Tuning a minibinder against a DUF1376 protein

The target is a DUF1376 domain-containing protein from Oxalobacteraceae, possibly just one domain of it.

Target sequence: MVATRKKKADIWMPLYVSDYLAATMHLSAEQHGAYLLLLMVAWKSEGRLPNDPVQLQAISRLNPVRWKANEAALKAFFFVTSEYWINNRLREELAKANRITEAKARSGRKGAAARWQIDGERMPN

Starting binder sequence: SRNEEMEEFLAQFTEPQLRRILREKEDMLAEARKDPGSPETQALIRVLETHISVVRAVLRRRAQ

A model of the two together, with the target as the first chain:
């Protein structure tokens, strides 16, 4: 996995229990385990994972046969590009956490803030 | 009875929560439909369509 490390994500990740349960009603226990692992690594990696089956299998701890059986269900929680699997909910939560720190550092500096397009995976606070 | 179990689970949510759940499932369905060739993806599409139908039915009944 190639990701720019962010220090706050090393300690905790927000998980909203009711929203999680509602979004994952169709998942098996195996799929919940794989999805949680993918979420934790994405949380530490700017809300994104490499679009690389070998790395995704390693992260989720699914062998190739189990990955093939479960990939569709896991992939649906992400916005997928040629380079990344992106979890928009996690990126929104990361942006929220970083906004407090960055607002103090950004006085006097202009930057184009990329607002995420919220999809069905977005869970508000 | 599967739909009934899902409706009972959904009854705990407010209308705004149900609308967010609906949007999430619609987005998952759109992602799944981008590459629908495998049996696993086809099964996922059917489950998501069922979930969406049930959430919509719950929302419609609350609007009455």

Nothing here has been tested at the bench: the structures and all effects on binding are computed predictions.

Design 1. The first mutation is Glu24 to Asp, in the binder's second helix, where the glutamate only grazes the target's Ala23. The change is expected to reduce affinity, so the starting sequence remains the working design. The variant has no reliable placement on the target. Aspartate keeps the negative charge on a shorter side chain and is less favorable in a helix, which may matter, but so light a contact does little to explain the result.

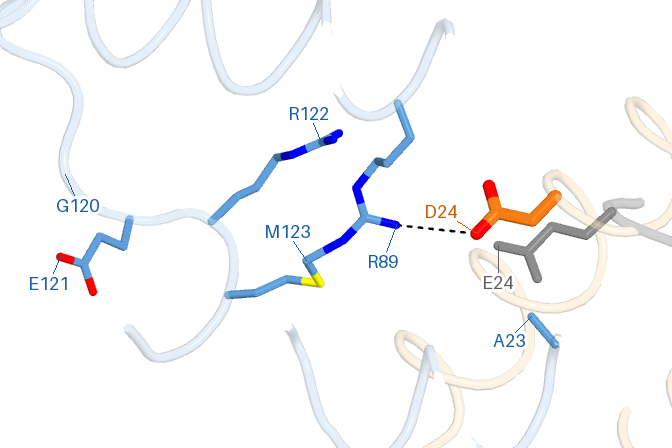
Glu24 to Asp with target residues including Ala23 and Arg89, showing the old side chain in gray, the new one in orange and the target's residues in blue. Throughout, dashed lines are the polar contacts of just the one model drawn; a bond that most other predictions lack is treated as absent in the text.

Design 2. Further along the second helix, Lys34 brushes the target's Phe79, and the mutation is Lys34 to Tyr. Predicted affinity falls, and the lysine stays. Two aromatic rings can pack well together, but the modelled complex is too uncertain to show any such pairing. A rigid ring may be harder to accommodate here than a flexible, charged chain.

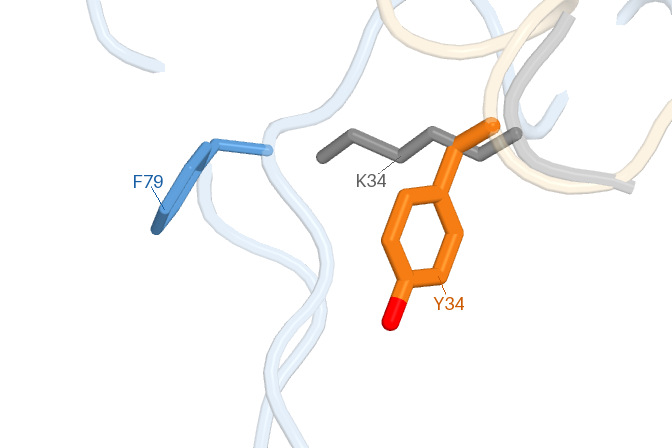
Lys34 to Tyr beside the target's Phe79.

Design 3. This design combines Glu24 to His with Leu44 to Ile. Glu24 has its slight contact with the target's Ala23, while Leu44, in the third helix, rests against the target's Ala72 and Ala73. The pair is expected to reduce affinity and is dropped. No dependable binding geometry emerges. Histidine removes a negative charge, and isoleucine branches closer to the backbone than leucine, which could spoil the fit against the alanines. Either mutation could be responsible.

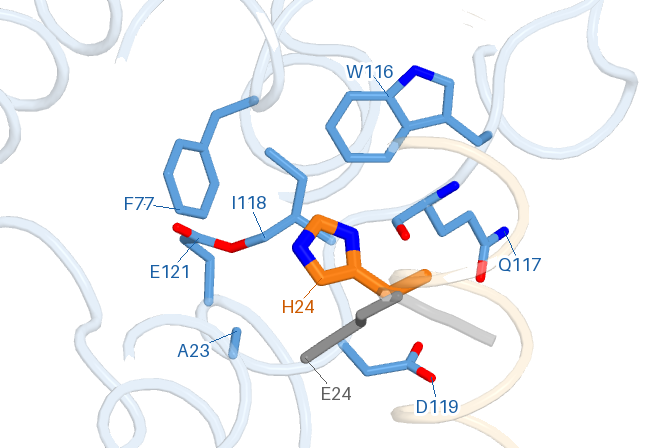
Glu24 to His with target residues including Ala23 and Phe77.

Design 4. Arg23 to Leu is made together with Glu24 to Asp. The binder's Arg23 has no consistent contact with the target, and Glu24 just reaches the target's Ala23. Weaker binding is predicted, leaving the working design unchanged. The binder's position is again uncertain. Asp24 was already unfavorable alone, so we can say only that Leu23 does not rescue it.

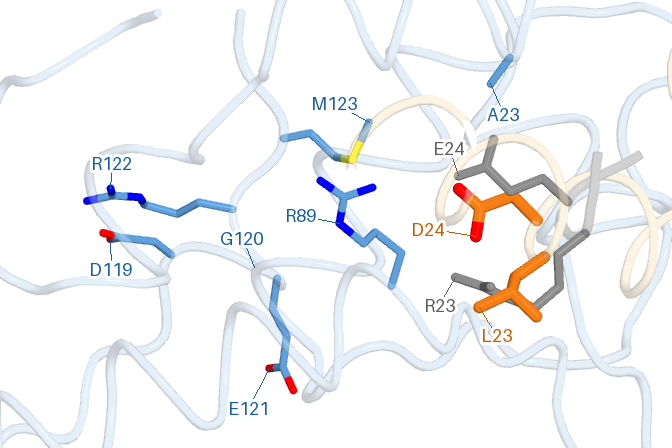
Arg23 to Leu and Glu24 to Asp, with target residues including Ala23 and Arg89.

Design 5. The mutations are Phe9 to Asp and Leu44 to Tyr. From the first helix, Phe9 lies against the target's Leu21, Ala22 and Met25, while Leu44 covers the target's Ala72 and Ala73. Together the mutations are expected to reduce affinity, and neither is kept. The variant cannot be docked with confidence. Aspartate brings a charge to a nonpolar patch, where shedding its water would be costly, and tyrosine may be too bulky for leucine's place. This design cannot separate the two explanations.

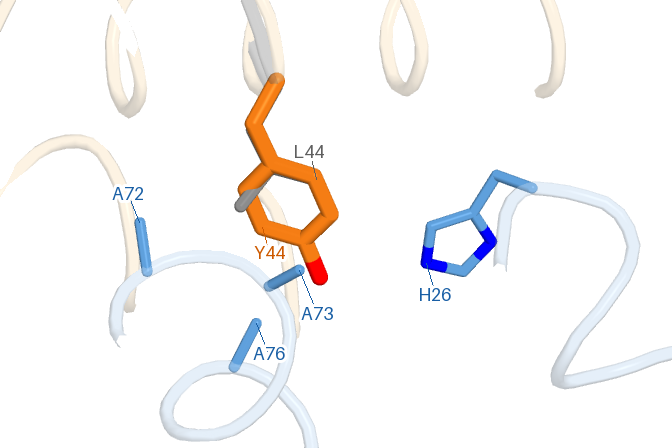
Leu44 to Tyr, overlaid on the working design's pose, with the target's His26, Ala72, Ala73 and Ala76.

Design 6. Here Arg23 to Ile accompanies Glu40 to Asp. Arg23 has no regular partner on the target, and Glu40, early in the third helix, lightly touches the target's Ala69 and Ala72. Affinity is expected to drop, so both original residues remain. The prediction settles on no clear arrangement. Isoleucine replaces a charge with a nonpolar group and aspartate shortens an acidic side chain, but the old contacts do not reveal which matters.

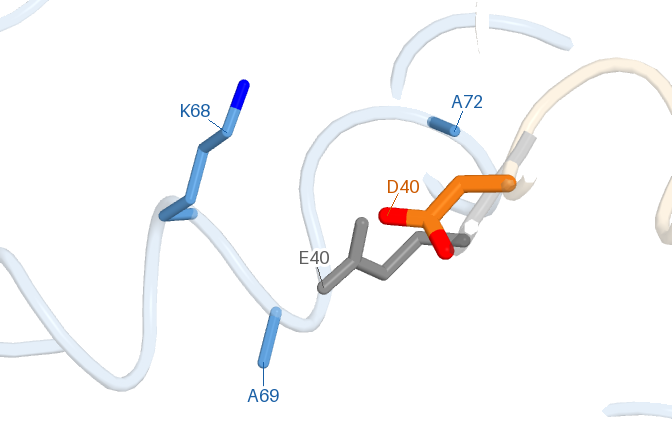
Glu40 to Asp near the target's Lys68, Ala69 and Ala72.

Design 7. Glu40 to Asp is now made alone, at the same glancing contact with the target's Ala69 and Ala72. It too is expected to reduce affinity and is set aside. With the complex still poorly defined, Asp40 is evidently enough to give the kind of result seen in design 6. Holding the charge closer to the backbone may be awkward beside these alanines.

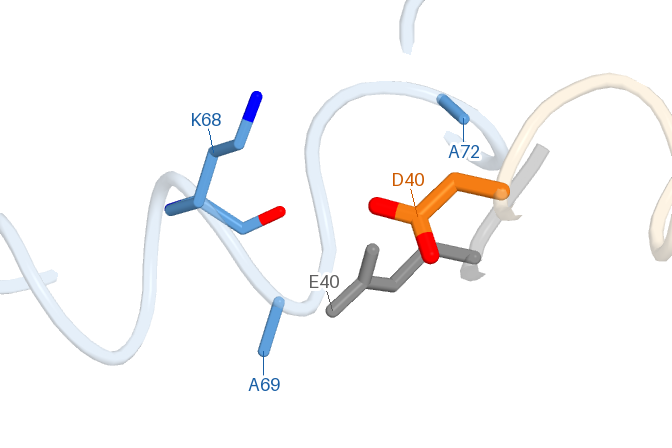
Glu40 to Asp as a single mutation, with the target's Lys68, Ala69 and Ala72.

Design 8. Two third-helix mutations come together, Glu40 to Gly and His51 to Asn. Glu40 skims the target's Ala69 and Ala72, and His51 sits against Met25 and His26 in a target loop. The combination is expected to enhance affinity and becomes the working design. Gly40 and Asn51 keep those same neighbors, but the binder shifts. Its Leu10 and Lys25 now pack against the target's Met25, and Lys25 also forms a hydrogen bond to the backbone of the target's Ala23. Meanwhile, the binder's Glu31 leaves the target's Ala76 and Val80. Smaller side chains may let the binder settle more closely around the loop, although neither mutation can be credited individually.

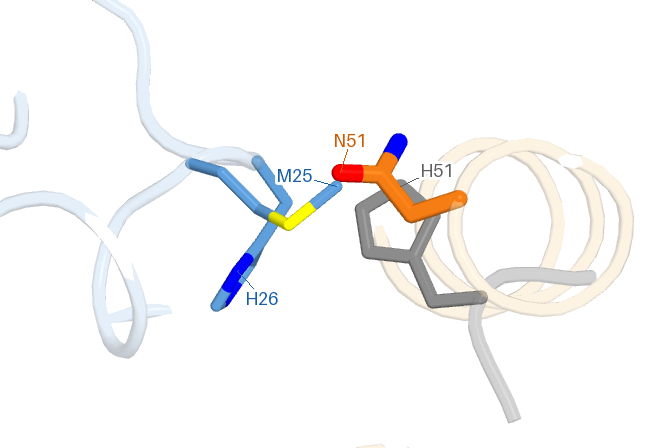
His51 to Asn beside the target's Met25 and His26.

Design 9. Phe13, in the loop after the binder's first helix, packs against the target's Ser18 and Ala22. The mutation Phe13 to Tyr is expected to reduce affinity, so design 8 remains the working design. The variant loses its well-defined position on the target. Tyrosine adds only a hydroxyl, which suggests that the site lacks either room or a hydrogen-bonding partner for that group.

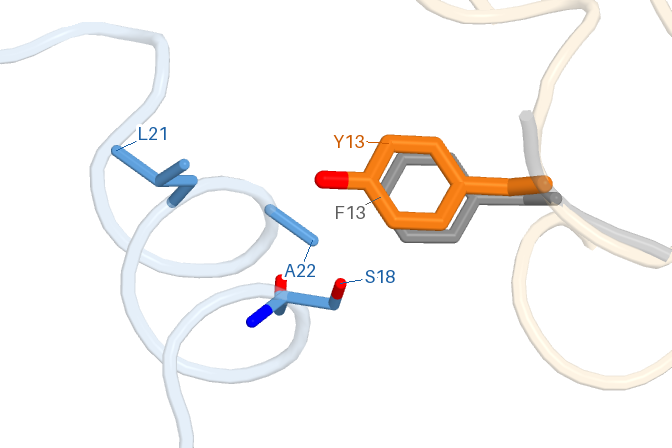
Phe13 to Tyr, overlaid on the working design's pose, with the target's Ser18, Leu21 and Ala22.

Design 10. Next is Gln12 to Tyr, at the end of the first helix, where the glutamine makes no lasting contact with the target. The model expects lower affinity, and the mutation is not kept. Tyrosine finds no steady partner either, so the contacts leave this loss unexplained.

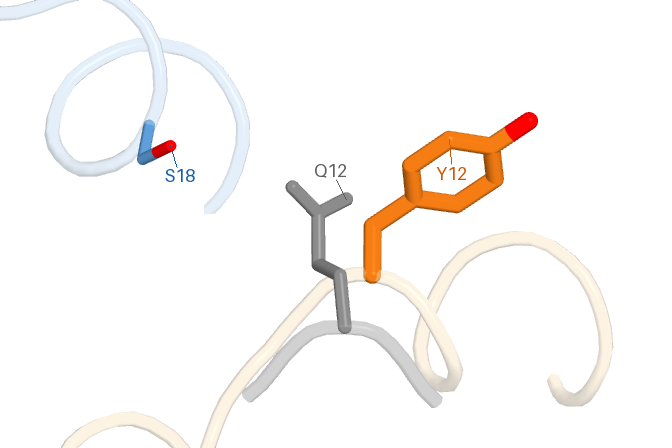
Gln12 to Tyr near the target's Ser18.

Design 11. Gln12 to Ser puts a small polar residue at the same noncontacting position. This is also expected to reduce affinity, and Gln12 is retained. Serine does not engage the target. Since both a larger and a smaller residue fare worse, size alone is a poor explanation. Glutamine favors a helix more than either, so the effect may lie within the binder.

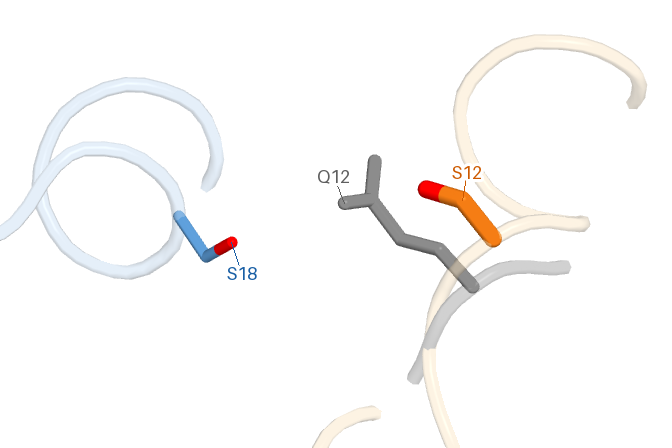
Gln12 to Ser near the target's Ser18.

Design 12. The mutation is Val55 to Phe, in the third helix, where valine touches the target's Met25. It is expected to enhance affinity greatly, and this becomes the working design. Phe55 packs against the target's Ala22 instead. The binder's Ile21 and Lys25 gain packing against the target's Ala23, while Lys25 gives up the target's Met25 and the binder's Met28 loses a contact with the target's His26. Alanine's tiny side chain leaves space above the target helix, and the ring probably fills space that valine could not reach.

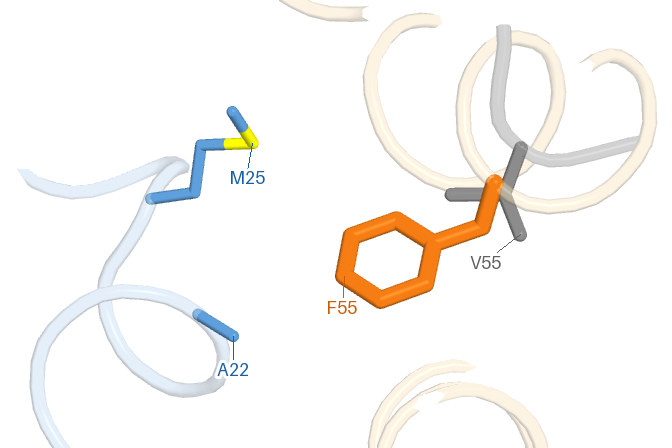
Val55 to Phe with the target's Ala22 and Met25.

Design 13. Near the end of the third helix, Arg61 has no stable contact with the target. With Arg61 to Lys, predicted affinity is essentially unchanged, and design 12 is kept. Lysine likewise stays clear of the target, as suits a neutral exchange of positive side chains away from the interface.

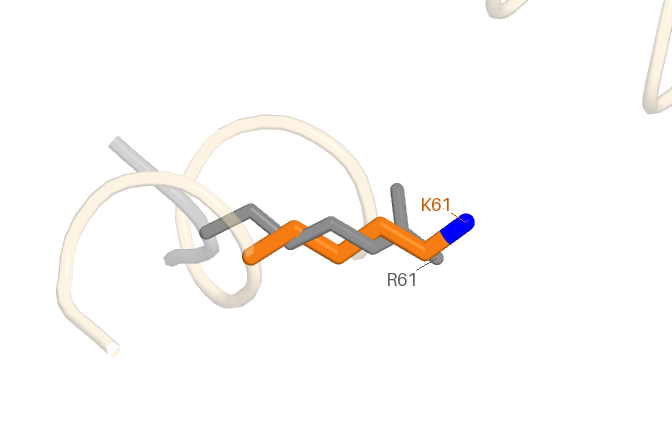
Arg61 to Lys, with no target residue close enough to be drawn.

Design 14. Phe9 to Met is paired with Met28 to His. In the working design, Phe9 contacts the target's Leu21 and Met25, and Met28 reaches from the second helix to the target's Ala76 and Phe77. A large reduction in affinity is expected, and both mutations are discarded. No convincing complex is predicted. Methionine lacks phenylalanine's broad, flat face, while histidine is more polar and less adaptable than methionine. Either change, or both, could disrupt the nonpolar packing.

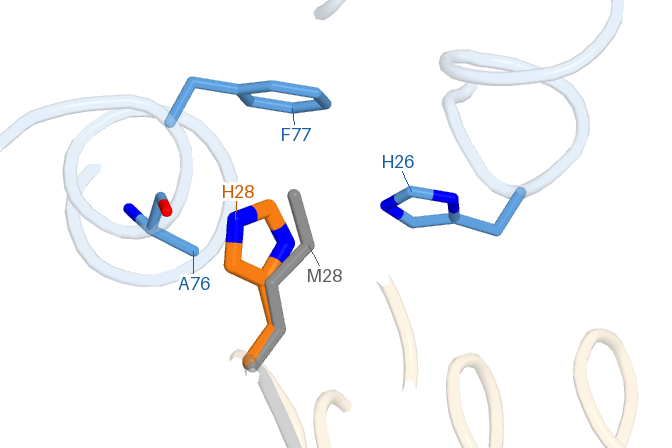
Met28 to His, overlaid on the working design's pose, with the target's His26, Ala76 and Phe77.

Design 15. Thr41 to Trp changes a third-helix residue that has only a faint contact with the target's Ala72. The mutation is expected to reduce affinity, so threonine stays. Trp41 does pack against Ala72, which shows that fuller contact need not mean a better design. The contacts do not explain the loss, though much of the large ring may be left exposed at the edge of the site.

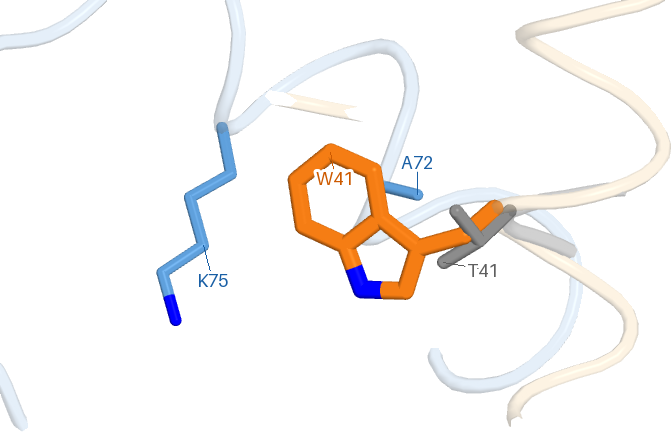
Thr41 to Trp near the target's Ala72 and Lys75.

Design 16. Early in the second helix, Gln17 forms a hydrogen bond with the target's Asp19. Gln17 to Lys is expected to enhance affinity, and the mutation joins the working design. Lys17 packs against Asp19 and forms a salt bridge with it, while the binder's Arg20 loses its own salt bridge to that residue. Lysine may simply be better placed to pair with the aspartate. Arg20 has another partner in this design, the target's Glu92.

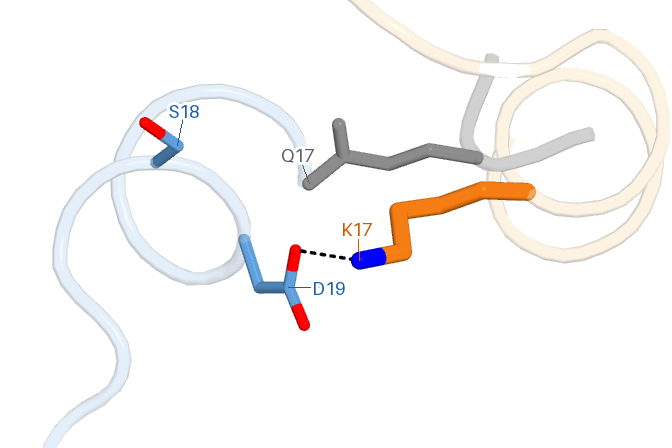
Gln17 to Lys beside the target's Ser18 and Asp19.

Design 17. The mutation is Lys25 to Ala, in the binder's second helix. This lysine makes hydrogen bonds to the target's His26 and to the backbone of the target's Ala22 and Ala23, and it also packs against Ala23. Predicted affinity drops sharply, and Lys25 is retained. The variant has no trustworthy placement. Backbone carbonyls at the end of a helix are good partners for a positive amino group, and alanine can supply neither that group nor the reach, so the mutation probably removes a central anchor.

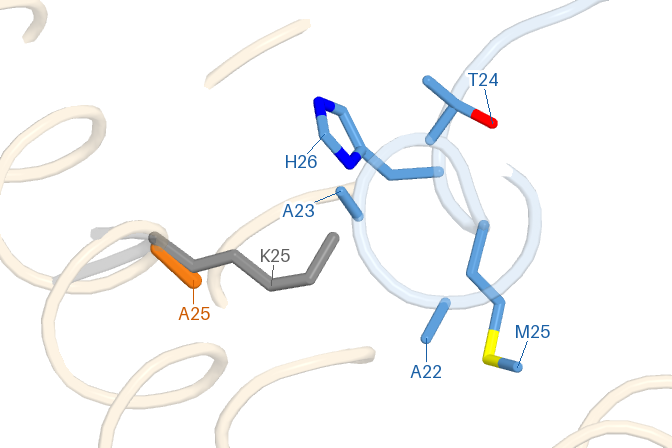
Lys25 to Ala, overlaid on the working design's pose, with the target's Ala22, Ala23, Thr24, Met25 and His26.

The best design overall is design 16, which carries Gln17 to Lys, Glu40 to Gly, His51 to Asn and Val55 to Phe. It is expected to bind much more strongly than the starting design, and its interface is predicted with confidence.

Final binder sequence: SRNEEMEEFLAQFTEPKLRRILREKEDMLAEARKDPGSPGTQALIRVLETNISVFRAVLRRRAQ

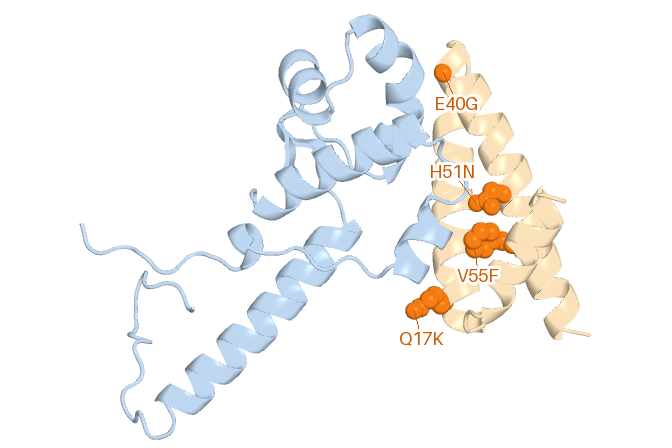
The whole final complex, with the target in pale blue, the binder in pale orange and side chains that differ from the start as orange spheres.

For this target, the predictions favor nonpolar cover over the stretch from its Ser18 to His26. The binder's Phe9, Phe13, Ile21 and Phe55 gather around the target's Ala22, with phenylalanine preferred to tyrosine at 13 and strongly preferred to valine at 55. The binder's Met6, Phe9 and Leu10 meet the target's Met25, and its Val47 and Leu48 meet the target's His26. On the neighboring patch, the binder's Met28 covers the target's Ala76 and Phe77, and its Leu44 covers the target's Ala72 and Ala73. Binder positions 9, 28 and 44 were changed only in pairs, so their individual needs are less certain.

The predictions also favor long, positive side chains on the binder: Lys25 for the target's backbone at Ala22 and Ala23 and for its His26, Lys17 for its Asp19, and Arg20 for its Glu92. The smaller Gly40 and Asn51 are favored as a pair. The modelled results argue against trimming Lys25, replacing the nonpolar contacts with polar groups, putting aspartate at binder position 24 or 40, and adding aromatic bulk at the peripheral positions 12, 34 and 41.